A nanobody against the inhibitor I9 domain of Arabidopsis SBT5.6

The binder covers a face of the inhibitor I9 domain of the subtilisin-like protease SBT5.6 from Arabidopsis thaliana. This surface consists mainly of β-strands bearing aliphatic and aromatic side chains, bordered by polar loops. All structures here are computed, and every effect on binding is a model's judgment of the interface, not a measurement.

Target sequence: VYIVYFGEHKGDKAFHEIEEHHHSYLQSVKESEEDARASLLYSYKHSINGFAAELTPDQASKLEKLAEVVSVFKSHPRK

Starting nanobody: QVQLQESGGGLVQAGGSLRLSCAASGRTFEILLVGWFRQAPGKEREFVATINWSRGNTYYTDSVKGRFTISRDNAKNTVYLQMNSLKPDDTAVYYCAAMTEFRESDSEDGLYDYWGQGTQVTVSS

Computed backbone of the complex, before any changes:
């Protein structure tokens, strides 16, 4: 699981707009819209703008190169 | 572990400029992000800007965008905050913070593991 971080949430955007934006980034690295949707685990939308998704290292590297992405983190298993 | 030391705070007139420095030491190879936060008297600490340690990608809160620039010098393990066109509203204690491991949080400041002691910036009218 990887975390894609864009920075802080900009306030007044609707939650569905934020999720659609996150989904569009996943579509850019997944083979199909269905694979992209299935890979999205969680969208952060309160003060943090980012999402958690199932990605390969290559897909995470592609997202990390986008100008809007501040960082991509590999998530550790929760205890 | 990581230690952070801020410097460069002080008193400056409105419209002036100031550059803050954040020198990192210790296990600096673990650093993922370095951020600047500020806290004015009677207010909650607020996010200012962040930089990706290795890539250099940045993010700025809206109130400082276009006036502040965050940058890094990895050879010196130092992050800078160049503050231009300062306003009295920028008066605060400025904190440098580092993230070495992502942790889920509802707030920006909860993402950061290590914090400096803070440096006072005072902008007079």
């Amino acid at each position: 699981v990887y975390i894609v971080y864009f920075g802080e949430h900009k306030g007044d955007k609707a939650f569905h707009e934020i999720e659609e934006h996150h989904h569009s980034y996943l579509q850019s690295v997944k083979e199909s819209e269905e694979d992209a949707r299935a890979s999205l685990l969680y969208s952060y939308k309160h003060s943090i703008n980012g999402f958690a998704a199932e990605l390969t290292p290559d897909q995470a590297s592609k997202l990390e190169k986008l100008a809007e992405v501040v960082s991509v983190f590999k998530s550790h298993p929760r205890k | 572990q990581v230690q952070l030391q801020e410097s460069g705070g002080g008193l400056v007139q409105a419209g002036g400029s100031l550059r803050l420095s954040c020198a990192a030491s210790g296990r600096t190879f673990e650093i993922l992000l370095v951020g600047w936060f500020r806290q004015a008297p009677g207010k909650e600490r607020e996010f200012v800007a962040t930089i990706n340690w290795s890539r250099g990608n940045t993010y700025y809160t809206d109130s400082v965008k276009g006036r502040f620039t965050i940058s890094r010098d990895n050879a010196k393990n130092t992050v800078y905050l160049q503050m231009n066109s300062l306003k009295p509203d920028d008066t605060a204690v400025y904190y440098c913070a580092a993230m070495t491991e992502f942790r889920e949080s509802d707030s920006e400041d909860g993402l950061y593991d290590y914090w400096g002691q803070g440096t006072q910036v005072t902008v007079s009218s």

Residues are numbered sequentially along each chain, not by an antibody scheme. Mutations are always in the binder, and each mutant is compared with the parent, the best design so far.

Is E101Y/D106Y likely to make the binder stickier toward the target? No, likely far less sticky. In the parent's CDR3, E101 grazes target H76 and the backbone of D106 hydrogen-bonds to target S47. The mutant cannot be placed reliably, so neither tyrosine can be singled out.

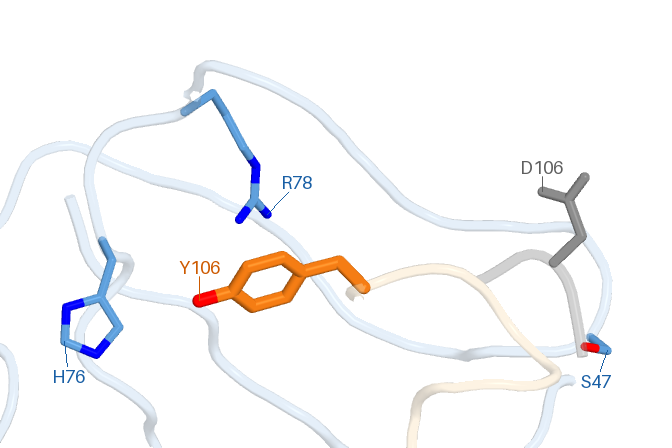
D106Y overlaid on the parent's pose near target S47, H76 and R78, with the old side chain gray, the new one orange and target residues blue. In every panel, a dashed line is a polar contact in that particular model; the discussion ignores those that don't recur across predictions.

Does E101Y/L111F improve the predicted affinity? Yes, it improves. Where E101 only brushed target H76, Y101 lies against target R78 and hydrogen-bonds to it. Also in CDR3, F111 keeps the leucine's contact with target I48 and trades target Y5 for Y44. The pose shifts, and binder R55 gains a salt bridge to target E64. Either ring may help, and both are carried forward.

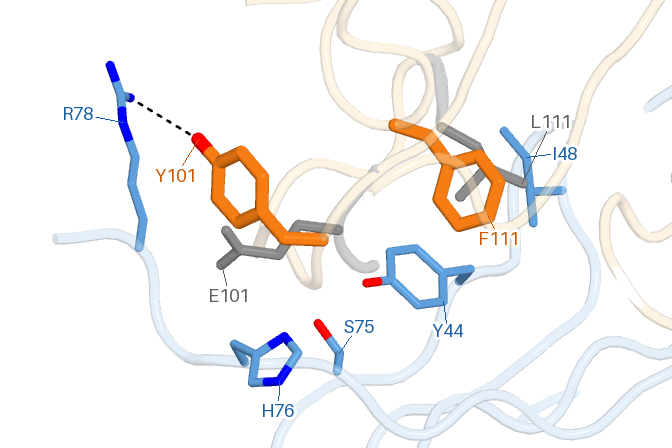
L111F/E101Y near target Y44, I48, H76 and R78, with the old binder overlaid on the new pose.

Would F102W make modelled binding worse or better? Neither, to any clear degree. F102 in CDR3 covers a largely hydrophobic patch of target V1, I3, L41, Y42, Y44 and A52, whereas W102 rests on target H76. The contacts do not explain why leaving that patch costs so little. The parent stays.

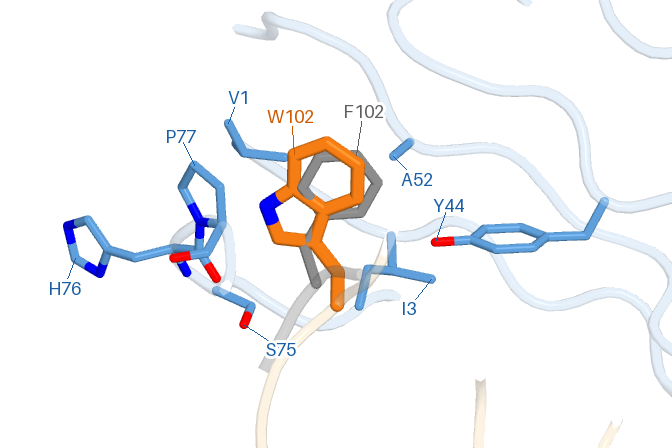
F102W among target V1, I3, Y44, A52 and H76.

Is Y59T/D106W likely to make the binder stickier? Yes, likely stickier. In CDR2, T59 keeps the tyrosine's contact with target V70 but gives up G7 and E8. D106 had been hydrogen-bonding to target Y42, K45 and H46. In a shifted pose, W106 instead covers target V1, I3, L41, A52, H76 and P77, taking over part of the patch from binder F102. Burying a large ring there plausibly helps, though the mutations are not tested separately. Both join the parent.

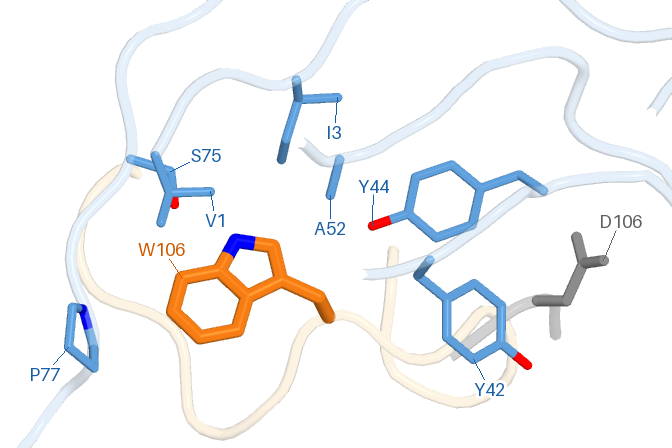
D106W near target V1, I3, A52 and P77, with the old binder overlaid on the new pose.

Does N52Y raise the computed affinity? No, it drops steeply. N52 in CDR2 hydrogen-bonds to target S71 and sits against target F73. With tyrosine, no dependable binding pose emerges, perhaps because the ring is too bulky to replace a small amide against this strand.

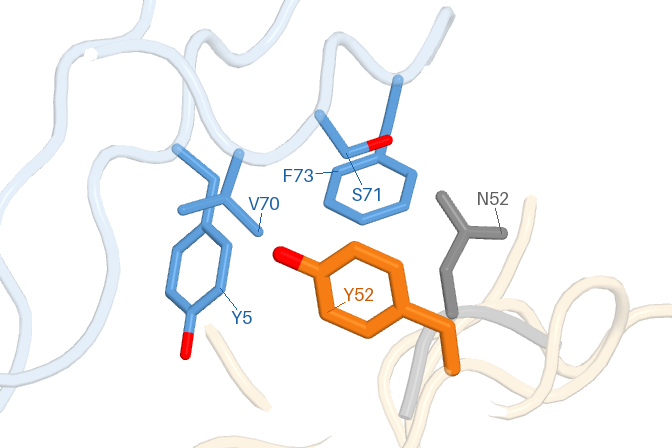
N52Y beside target Y5, V70, S71 and F73.

Would W106Y make predicted binding worse or better? Better. Like tryptophan, Y106 covers target V1, I3, L41, A52 and P77, and its backbone bonds to target Y44. It loses contact with target H76 but adds a hydrogen bond to target S75. Tyrosine seems to suit a greasy patch with a polar rim, and it is kept. The parent now holds both tyrosines of the first mutant, which suggests that their value depends on F111, T59 or both.

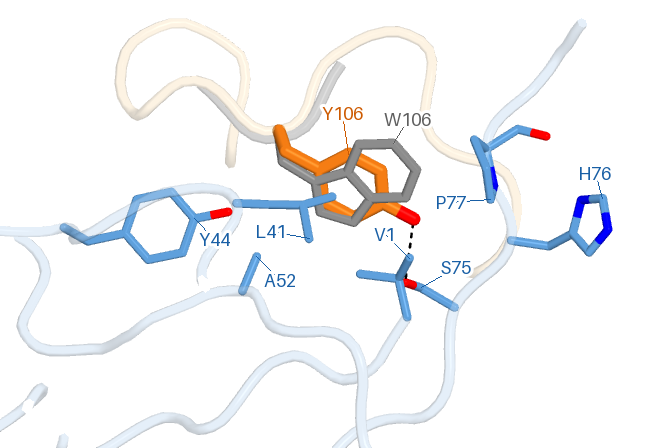
W106Y among target V1, L41, A52, S75 and P77.

Is L32V/R55V likely to give a stickier binder? No, likely much less sticky. In CDR1, V32 still touches target F73 as leucine did, but V55 in CDR2 loses the salt bridge to target E64 and finds no lasting partner. Binder L33 and N52 also come off target F73. The lost charge pair is a plausible cause, though the shorter residue at 32 may contribute.

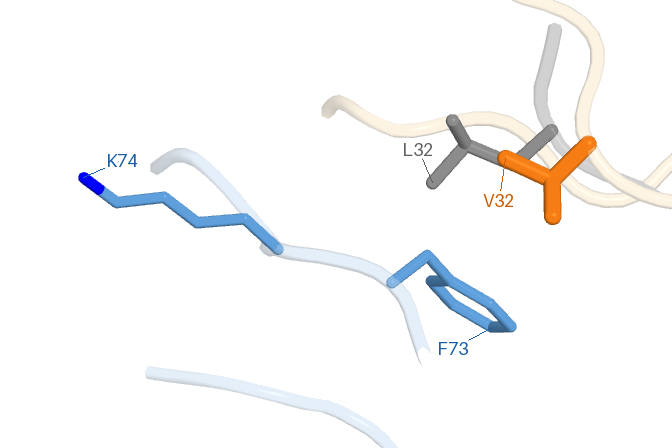
L32V beside target F73 and K74.

Does L32G/Y101W improve the modelled affinity? No, it falls sharply. Without a side chain, G32 hardly reaches target F73. W101 retains the tyrosine's contacts with target S75 and H76 but not K74, and binder E104 loses its salt bridge to target R78. Either mutation could be responsible.

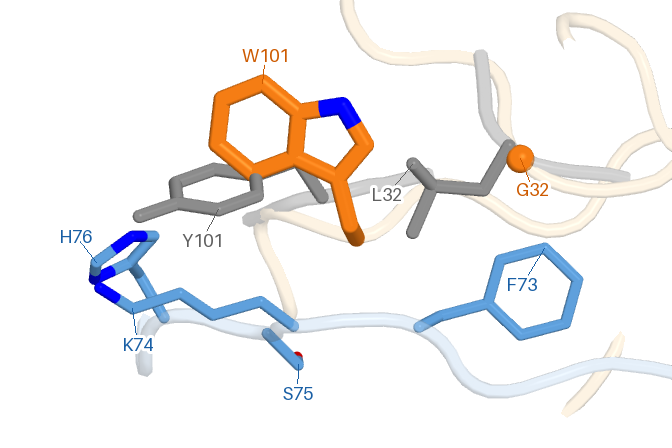
Y101W/L32G beside target F73, K74, S75 and H76.

Would T59S/Y101H be expected to make binding worse or better? Much worse. Lacking threonine's methyl group, S59 only skims target G7 and V70. H101 keeps the backbone bond to target H76 but no longer lies along K74 and S75, and the bridge from binder E104 to target R78 goes again. Both smaller side chains cover less surface, which may explain the loss.

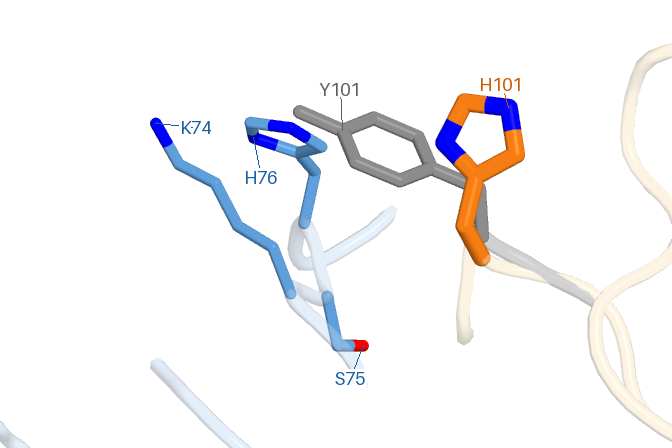
Y101H beside target K74, S75 and H76.

Is E108Q likely to make the binder stickier? No, likely far less so, and its position on the target becomes uncertain. E108 in CDR3 hydrogen-bonds to the backbone of the target loop K45, H46, S47 and I48, and to the H46 side chain. A carboxylate can accept bonds from several backbone NH groups at once. Glutamine is nearly the same size but neutral, with one oxygen replaced by a donor, so it probably cannot fill that role.

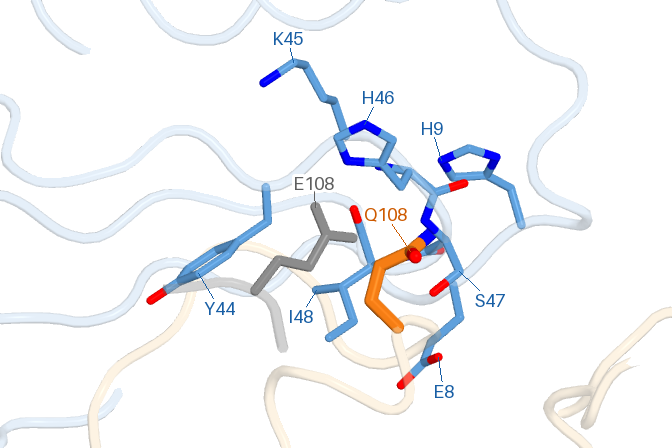
E108Q overlaid on the parent's pose at target K45, H46, S47 and I48.

Does Y106D, a return to the starting residue, improve the predicted affinity? No, it drops a long way. The pose shifts as D106 leaves the hydrophobic patch for a salt bridge with target K45 and a hydrogen bond to target H46. Binder F102 moves back onto target V1 and I3, while binder Y101 loses its hold on target K74, S75 and H76. The new polar bonds apparently cannot make up for this.

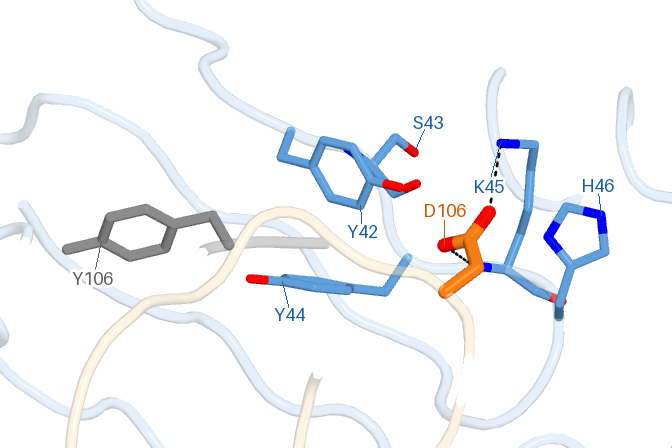
Y106D near target Y42, K45 and H46, with the old binder overlaid on the new pose.

Would Y106G make computed binding worse or better? Far worse. All the ring's contacts vanish, leaving G106 with a backbone bond to target Y42. Again binder F102 moves onto target V1 and I3, and binder Y101 leaves target K74 and S75. The ring at 106 thus appears to organize the rest of CDR3.

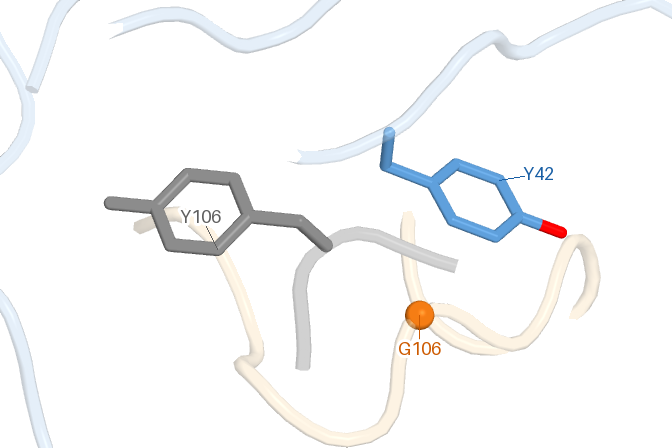
Y106G near target Y42, with the old binder overlaid on the new pose.

Is Y106S likely to make the binder stickier? No, likely much less sticky. S106 makes only glancing contact with target Y42, and binder Y101 and F102 rearrange as they do with glycine. A hydroxyl is evidently not enough without a ring to cover the patch and carry it to target S75.

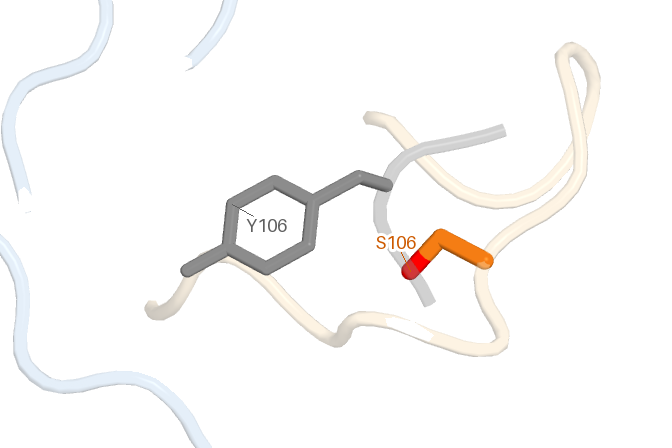
Y106S, with the old binder overlaid on the new pose and no target residue close enough to draw.

Does N52W improve the expected affinity? No, it declines steeply, and no trustworthy complex forms in the model. Like tyrosine, tryptophan replaces the amide that bonds to target S71 beside F73. The two results together suggest little room for a ring here.

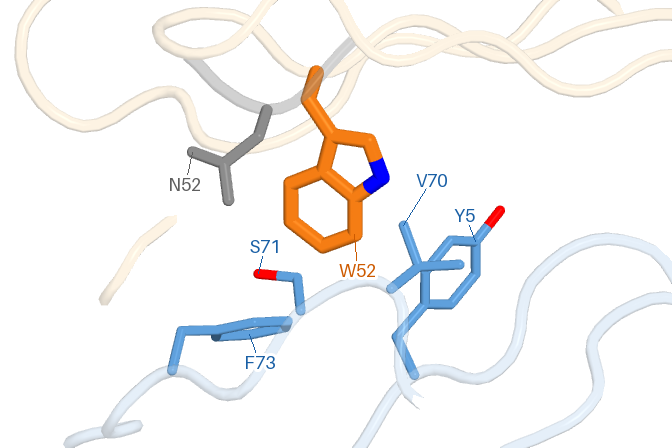
N52W beside target Y5, V70, S71 and F73.

Would Y101M/Y106R make predicted binding worse or better? Much worse. M101 keeps only the backbone bond to target H76, and R106 merely brushes target L41 and Y42. Binder E108 also slips off target Y42 and I48. Flexible chains seem poor substitutes for these rings, especially a charged one at a hydrophobic patch, but their shares of the loss cannot be separated.

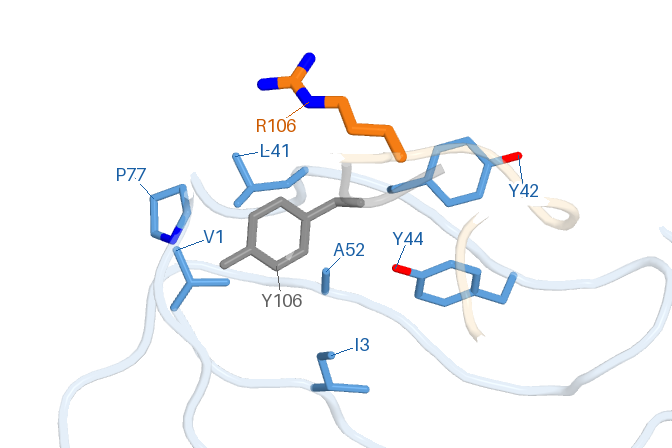
Y106R near target V1, I3, L41, Y42 and A52.

Is L33A likely to make the binder stickier? No, likely far less sticky, with no convincing placement on the target. L33 in CDR1 touches both target Y5 and F73, and alanine is presumably too short to span the two rings.

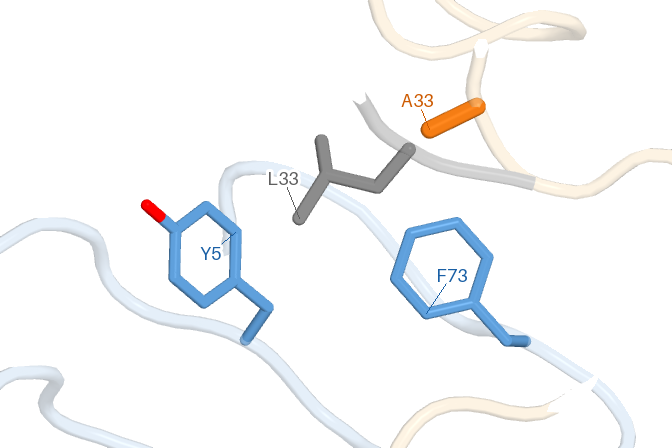
L33A beside target Y5 and F73.

Does F102Y/S107M improve the computed affinity? No, it falls greatly. In the parent's CDR3, F102 lies against target H76 and R78, and S107 against target Y42. Both mutations add bulk, but the model cannot settle on a pose, so the cause remains unclear.

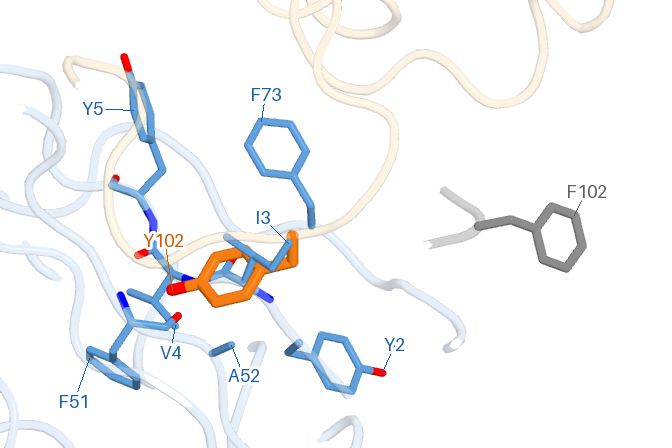
F102Y overlaid on the parent's pose, with target I3, Y5, A52 and F73.

Would L33Q/Y101H make modelled binding worse or better? Far worse, and again the pose is unreliable. Glutamine puts a polar amide where leucine meets target Y5 and F73, and histidine shrinks the ring that lines target K74, S75 and H76. Both changes echo earlier losses, though neither is isolated here.

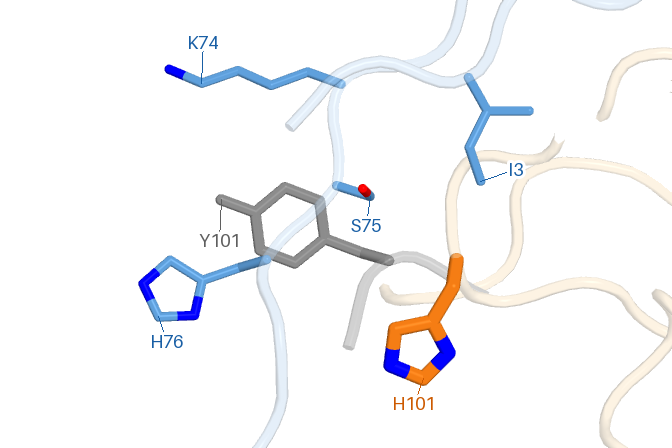
Y101H overlaid on the parent's pose near target K74, S75 and H76.

The best design overall is Y59T/E101Y/D106Y/L111F. It is predicted to bind far better than the starting nanobody, with a confidently modelled interface.

Final sequence: QVQLQESGGGLVQAGGSLRLSCAASGRTFEILLVGWFRQAPGKEREFVATINWSRGNTTYTDSVKGRFTISRDNAKNTVYLQMNSLKPDDTAVYYCAAMTYFRESYSEDGFYDYWGQGTQVTVSS

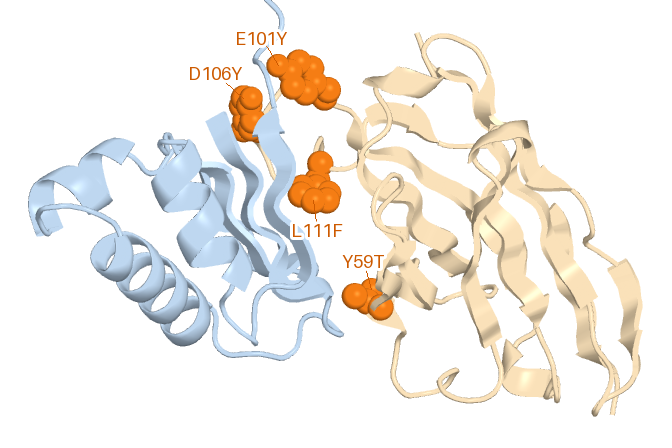
The final complex, with the target pale blue, the binder pale orange and the side chains that differ from the start as orange spheres.

For this target, the predictions favor an aromatic ring at binder position 106 over target V1, I3, L41, A52 and P77, preferably a tyrosine that also bonds to target S75. They favor glutamate at binder 108 for the target's K45–I48 loop, leucine at 33 against target Y5 and F73, and a compact asparagine at 52 beside target S71. Less certainly, since these are only changed in pairs, they favor binder Y101 along target K74–H76, F111 against target Y44 and I48, L32 on target F73, R55 opposite target E64 and T59 on target V70. They argue against small or charged residues at 106, neutralizing 108, rings at 52 and shortening 33.